# Design review: a minibinder against a Vibrio STAS domain-containing protein

The target was a STAS domain-containing protein from Vibrio.

Target sequence: MELQTHAINEQLLSLAIIGDFDASGSKQAQICIDSLLQADDHKEIEIDLAQVEFLDSSGIGAIVYFYKRLVEAERQMRIENAHGQPLKMMELLRIGQAIPLNKHNSVTVANQELATTH

Starting binder sequence: DRDMILVKLDDDGNFAIVTKDGDDLYILVRMPFVDDDGADLLPSINYNIDTDEYDALVFDLKTDKSYDLNYDEDDDEYKDLVKKIIKKVLKKIQ

Predicted complex (target, then binder):
Amino acid sequence: MELQTHAINEQLLSLAIIGDFDASGSKQAQICIDSLLQADDHKEIEIDLAQVEFLDSSGIGAIVYFYKRLVEAERQMRIENAHGQPLKMMELLRIGQAIPLNKHNSVTVANQELATTH
Amino acid sequence: DRDMILVKLDDDGNFAIVTKDGDDLYILVRMPFVDDDGADLLPSINYNIDTDEYDALVFDLKTDKSYDLNYDEDDDEYKDLVKKIIKKVLKKIQ
Repeated sequence: MELQTHAINEQLLSLAIIGDFDASGSKQAQICIDSLLQADDHKEIEIDLAQVEFLDSSGIGAIVYFYKRLVEAERQMRIENAHGQPLKMMELLRIGQAIPLNKHNSVTVANQELATTH
Repeated sequence: DRDMILVKLDDDGNFAIVTKDGDDLYILVRMPFVDDDGADLLPSINYNIDTDEYDALVFDLKTDKSYDLNYDEDDDEYKDLVKKIIKKVLKKIQ
């Protein structure tokens, strides 16, 4: 798994996750998350899942942890481009009740096309 | 590497999603909305099978409040809940 950051504007930083967001990936993500919490000050963080095909409970745990820490700092999170198994997982857990889910960026993927499991 | 387990916790619709990585269990619990004033809880439990130790964070999706069970002295009810969840999960994966 890889993590890439880029500033979309002065208020919004995108964190792109590339590969499986599993237990190994979650350990890597935690290092990046802690670094961003210390050094980054964008008002909103986007979690970009466009290149994530598998998300387990460890990955969601990392996202919820990051969300908690951002809210404590009066910052915000949104999740974008979730599809397939990751989207089904987050819908099952009703993550969208607290964390905005797929509200802004829907350019290339219809959720229904990626709703099947492999 | 994609070993995710769904565990039914009771007849009230509570369930857990579990990832196992060696002796580490990553447990997320989904509790159904009970009523308009009810909590919408997402307990997140990291449990180690070998040491029998856990860290748990109970996140309320409705209020954004969280309860860190390692340091919150007035949440014995949540500690009992977490221990019951771990016991049920262990029974299903063994």

All structures and effects on binding were predicted computationally, and none was measured.

## 1. L61E

The loop edit L61E ranked lower than the starting design, which remained the parent. The leucine had rested against target A98, and with glutamate the binder could not be placed reliably. A charge probably suited this nonpolar contact poorly.

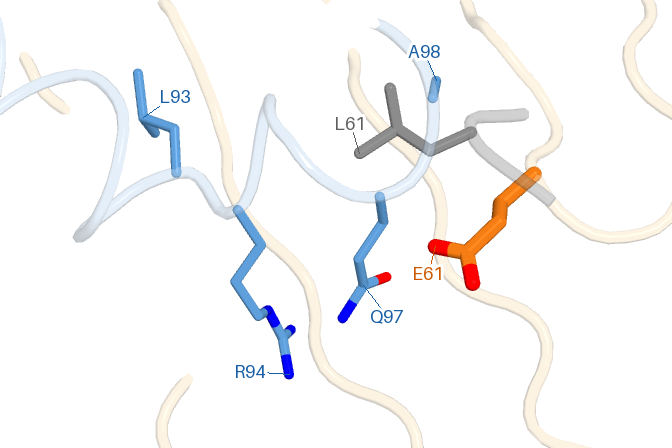
L61E overlaid on the parent's pose, with the old side chain gray, the new one orange, and target L93, R94, Q97 and A98 blue. These views use one predicted model apiece and draw its polar contacts as dashes; a bond that most other predictions lack is treated as absent in the text.

## 2. R2F/M4L/P32V

Three loop edits, R2F/M4L/P32V, left the ranking about level and were not kept. Binder R2 had met target D20 and F54, while M4 lay against target F54, D56 and M89. The variant docked differently, with F2 at target Q97 and L4 among target V64, Y67, I95, A98 and I99. V32 lost the proline's faint contact with target R94. A similar rank thus concealed a different interface.

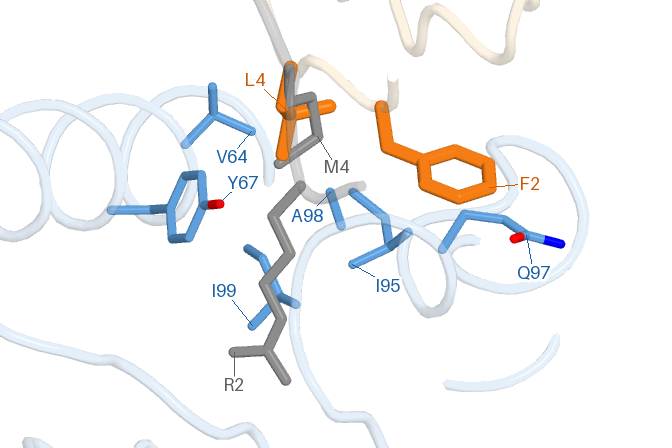
M4L and R2F near target V64, Y67, I95, Q97, A98 and I99, with the parent overlaid on the new pose.

## 3. D40Q

With D40Q in strand 4, the binder was predicted to bind more tightly and became the parent. It gave up a salt bridge to target R94, along with contacts from binder L61 and D64, while binder D68 gained a salt bridge to target K68. These exchanges did not clearly explain the improvement.

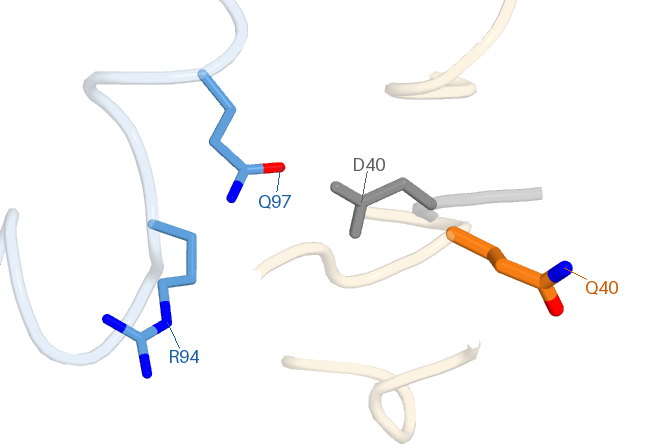
D40Q beside target R94 and Q97.

## 4. R2L/M4F/L28F

R2L/M4F/L28F ranked far lower and gave no dependable pose. It removed the charge that paired with target D20 and put rings where M4 had met target D56 and M89, and where L28 in strand 3 had met target I60 and L93. Lost pairing or crowding could have been responsible.

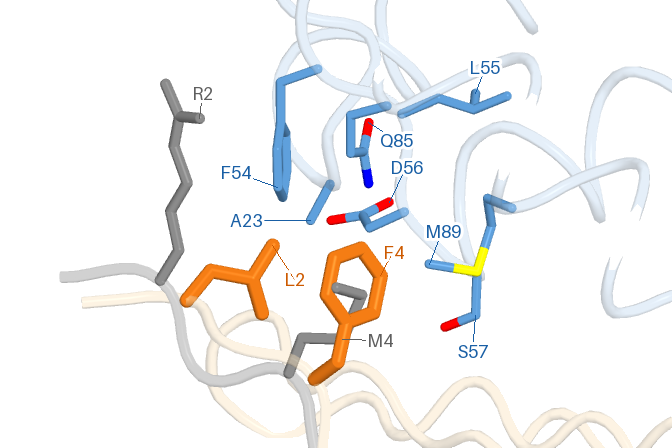
M4F and R2L overlaid on the parent's pose, near target F54, D56, S57 and M89.

## 5. D64G

D64G, in strand 6, made little difference to the ranking, and the parent stayed. The aspartate had no stable target contact in this parent, and glycine only grazed target Y67, so the side chain appeared dispensable.

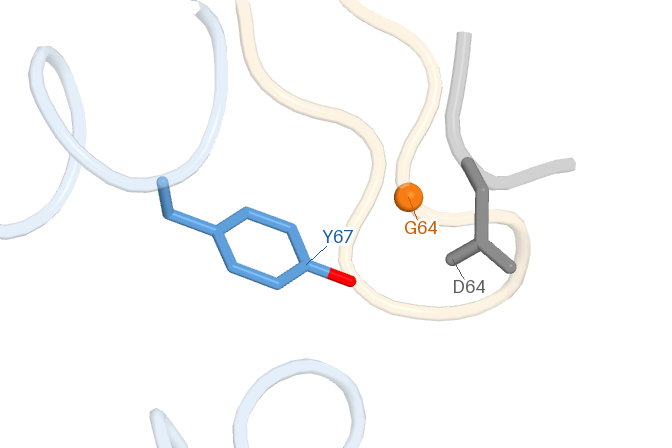
D64G beside target Y67.

## 6. L42D

The strand 4 variant L42D was predicted to bind far more weakly. Leucine had only brushed target V64, L93 and I95, yet aspartate left the pose unresolved. The likely cost was drawing a polar, charged group out of water into a hydrophobic patch.

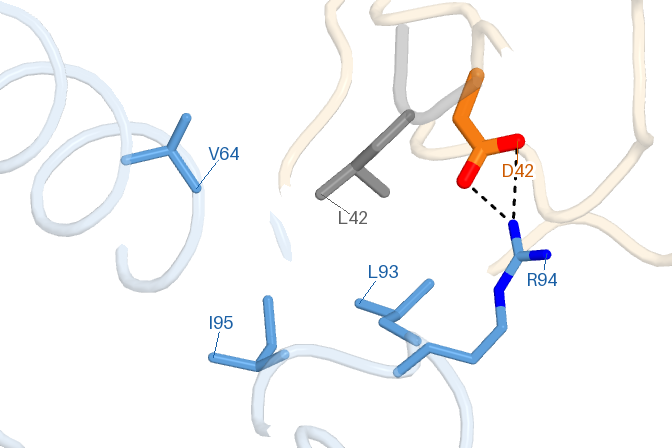
L42D near target V64, L93, R94 and I95.

## 7. R2K/F33K/F59I

R2K/F33K/F59I ranked lower, and its placement was uncertain. In the parent, R2 had paired with target D20, loop residue F33 had leaned on target R94, and F59 in strand 5 had covered target Y67 and A98. Keeping a positive charge at 2 and a hydrophobic residue at 59 was insufficient in this combination.

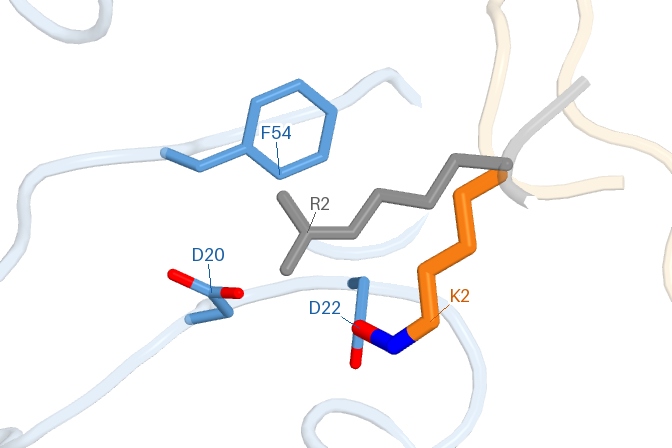
R2K near target D20, D22 and F54.

## 8. D3S

The ranking held steady with the loop edit D3S, which was not adopted. Neither side chain engaged the target consistently.

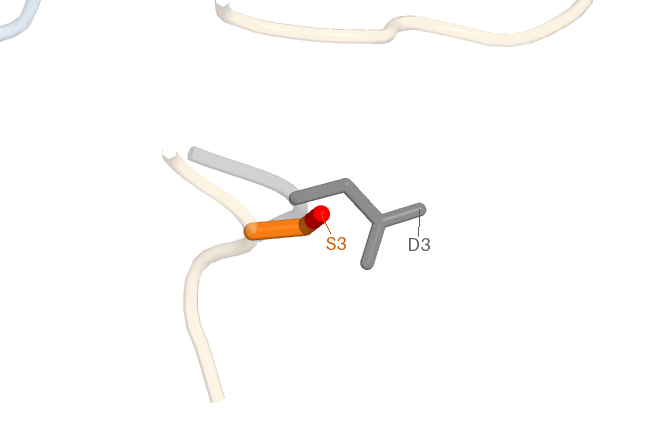
D3S, with no target residue near enough to draw.

## 9. I17L/D64G/S66I

I17L/D64G/S66I was predicted to bind far more tightly and became the parent, retaining D40Q. In strand 2, L17 touched target S57, M89 and L93 more lightly than isoleucine had. In strand 6, I66 kept the serine's contact with target K68 and added Y67. Binder R30, L42 and L57 also gained packing against target L92, L93 and Y65, respectively.

Because D64G alone had been neutral, the gain probably required at least one of the other edits. More nonpolar surface against target Y67 was a plausible cause, but S66I was never isolated.

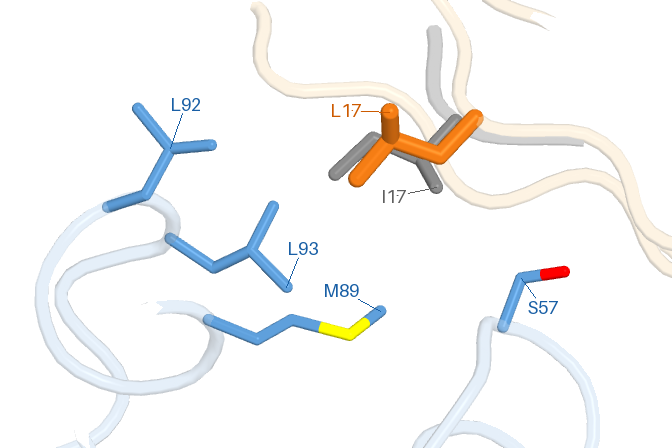
I17L near target S57, M89, L92 and L93.

## 10. L57A/F59Y/K62I

L57A/F59Y/K62I ranked far below the new parent. In strand 5, alanine gave up most of the leucine's contact with target V64, Y65 and K68. Y59 hydrogen-bonded to the backbone of target V64 but lost target A98 and I99, while loop residue I62 merely skimmed target Q97. Lost hydrophobic packing may have outweighed the new bond.

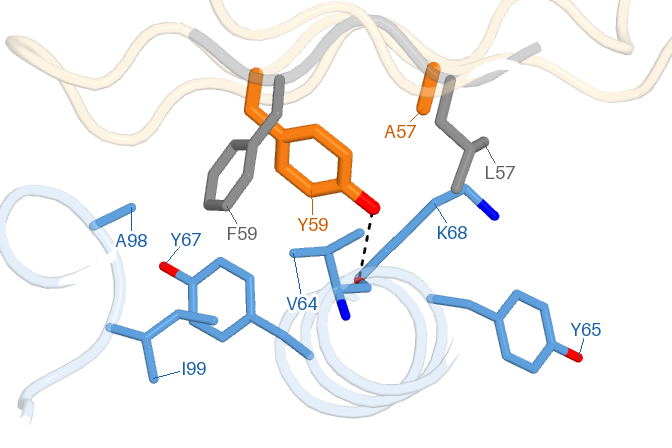
F59Y and L57A near target V64, Y65, Y67, K68, A98 and I99.

## 11. F59K

With F59K, the binder was expected to bind much more weakly. The ring had sat among target V64, Y67, A98 and I99, and lysine yielded no reliable pose. This largely nonpolar site probably offered little to compensate for burying a charge.

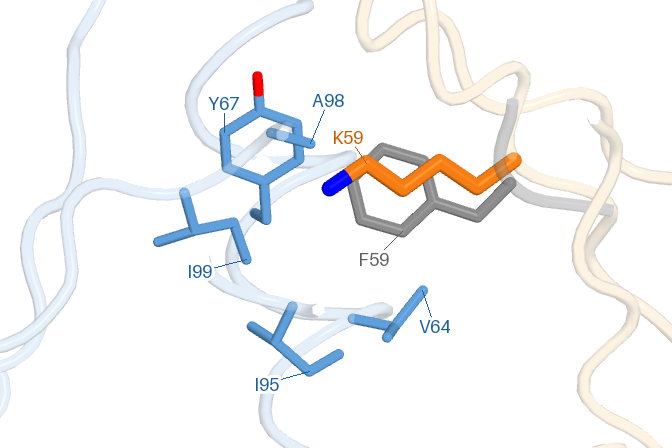
F59K overlaid on the parent's pose, near target V64, Y67, I95, A98 and I99.

## 12. F15W/D24W/Q40Y

F15W/D24W/Q40Y ranked much lower. In strand 2, W15 reached target L93 as well as L92, but W24 in strand 3 lost a slight contact with target K27. Binder Q40 had by now settled against target R94 and hydrogen-bonded to Q97, and tyrosine did neither. Binder T19 also lost its backbone hydrogen bond to target S57, suggesting that the larger rings together disturbed the fit.

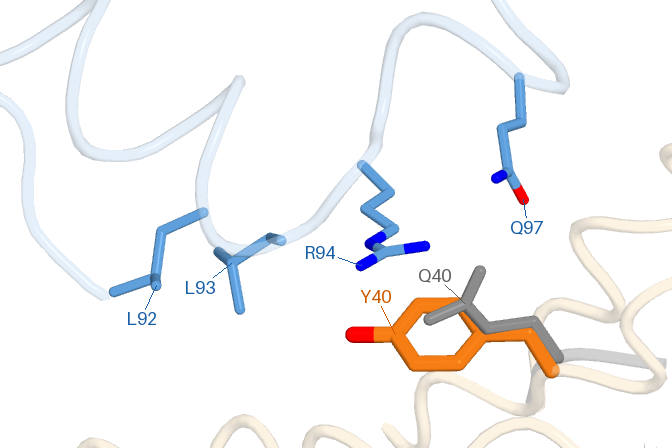
Q40Y near target L92, L93, R94 and Q97.

## 13. L42Q

Predicted binding was far weaker with L42Q. Glutamine exchanged packing against target L93 for a hydrogen bond to its backbone, and binder T19, F59 and L61 each lost an interaction. Taken with L42D, this suggested that the site disfavored polar side chains even without a charge.

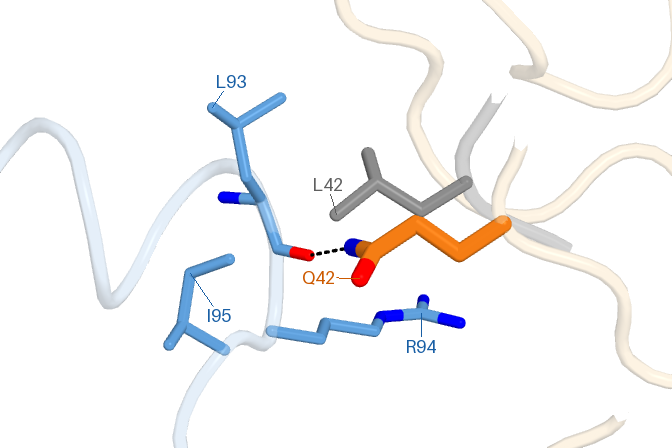
L42Q near target L93, R94 and I95.

## 14. M4T

M4T ranked lower than the parent. Methionine had stretched from its loop across target D56, S57 and M89, whereas threonine scarcely reached D56. The branched side chain was probably too short.

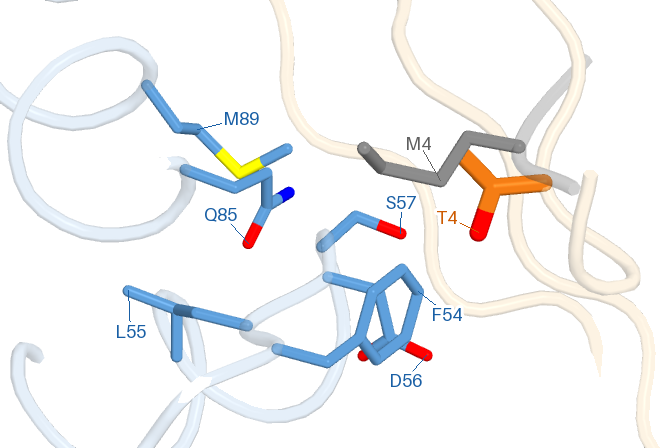
M4T near target F54, D56, S57 and M89.

## 15. Y26N/R30L/L61F

Y26N/R30L/L61F was predicted to bind far more weakly, with no trustworthy pose. In strand 3, Y26 had contacted target S57 and S58, and R30 had hydrogen-bonded to the backbone of target L92. Binder L61 had lain against target R94 and A98. Any relief from removing the R30 charge near target R94 was apparently outweighed, though no single edit could be blamed.

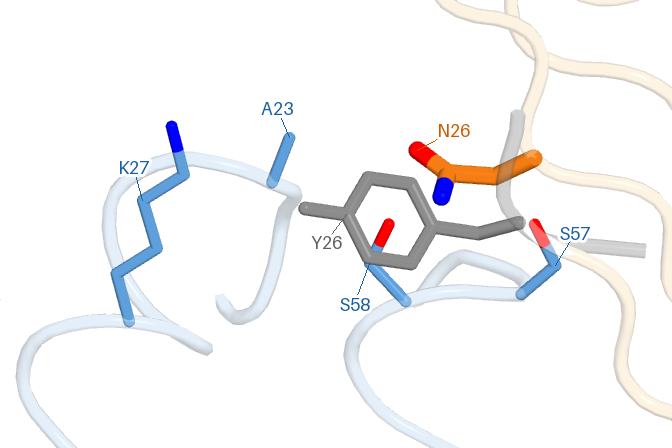
Y26N near target A23, K27, S57 and S58.

## 16. L61I

L61I ranked on a par with the parent and was not carried forward. Isoleucine kept the contact with target R94 but not A98. Set beside L61E, this suggested that aliphatic character mattered more than exact shape.

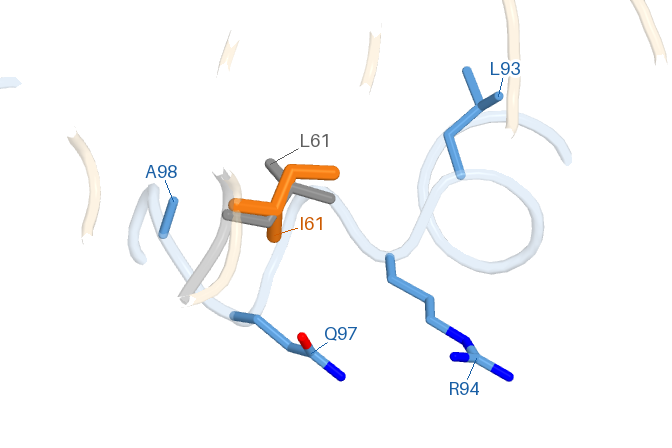
L61I near target L93, R94, Q97 and A98.

## 17. R2F

On its own, R2F ranked far lower. The salt bridge to target D20 and the contact with F54 disappeared, F2 moved to target A98, and binder L57 lost target V64 and Y65. Arginine may have helped set the binder's orientation, since variant 2, which also carried R2F, held its rank but in a different pose.

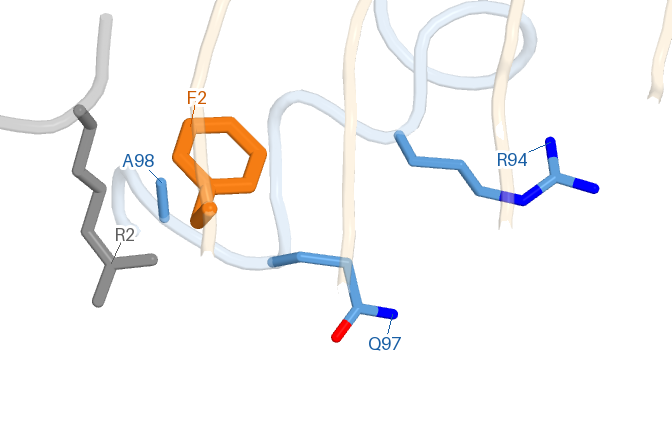
R2F near target R94, Q97 and A98, with the parent overlaid on the new pose.

## 18. M4Q

M4Q left predicted binding essentially unchanged, so methionine stayed. Glutamine still reached target D56 and M89 and added a hydrogen bond to the backbone of target S57. The contrast with threonine suggested that reach mattered more here than hydrophobicity.

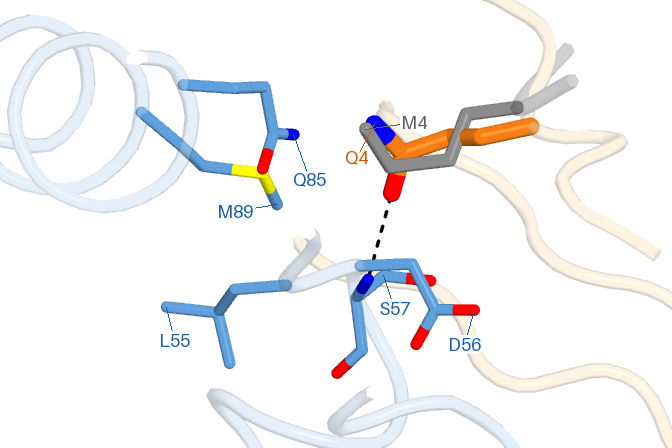
M4Q near target L55, D56, S57, Q85 and M89.

## 19. R30H/L61V/D68I

R30H/L61V/D68I ranked much lower and could not be docked with confidence. It replaced the arginine bonded to target L92, shortened the leucine beside target R94 and A98, and removed the strand 6 charge paired with target K68. Their separate costs remained unknown.

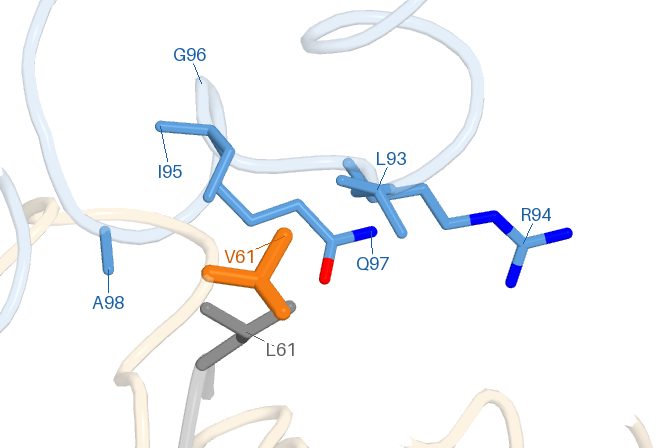
L61V overlaid on the parent's pose, near target L93, R94, I95, Q97 and A98.

## The best design and what the predictions favored

Variant 9 was the best overall, carrying I17L/D40Q/D64G/S66I. It ranked far higher than the start and had a confidently predicted interface.

Final binder sequence: DRDMILVKLDDDGNFALVTKDGDDLYILVRMPFVDDDGAQLLPSINYNIDTDEYDALVFDLKTGKIYDLNYDEDDDEYKDLVKKIIKKVLKKIQ

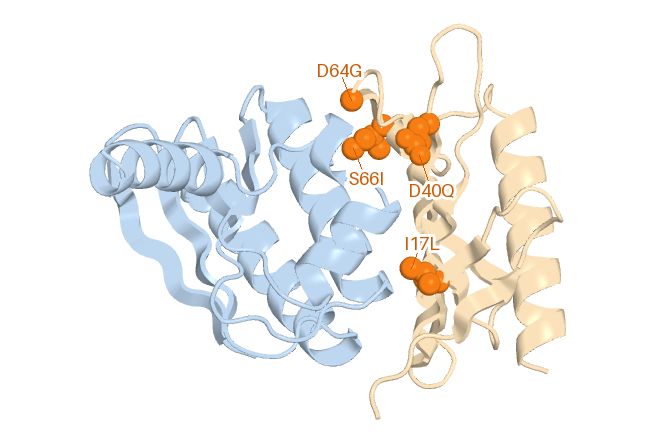
The final complex, with the target pale blue, the binder pale orange, and side chains that differ from the start as orange spheres.

The predictions favored hydrophobic side chains on the binder's strands, facing the target's helices. The clearest cases were L42 against target L93 and F59 among target V64, Y67, A98 and I99. Loop position 61 accepted leucine or isoleucine. Support for binder L57 and I66, near target Y65, Y67 and K68, came only from combined edits.

Around that core, the predictions favored arginine at binder position 2 for target D20, a long methionine or glutamine at 4, and glutamine over aspartate at 40. The final pose also paired binder T19 with target D56 and S57, D21 with target K27, R30 with the backbone of target L92, and D68 with target K68, although none of these was tested alone.

The changes to avoid, on these predictions, were polar residues at binder position 42, lysine at 59, glutamate at 61, a short side chain at 4 and phenylalanine alone at 2. A new hydrogen bond was a poor trade where it came with lost packing in the hydrophobic core.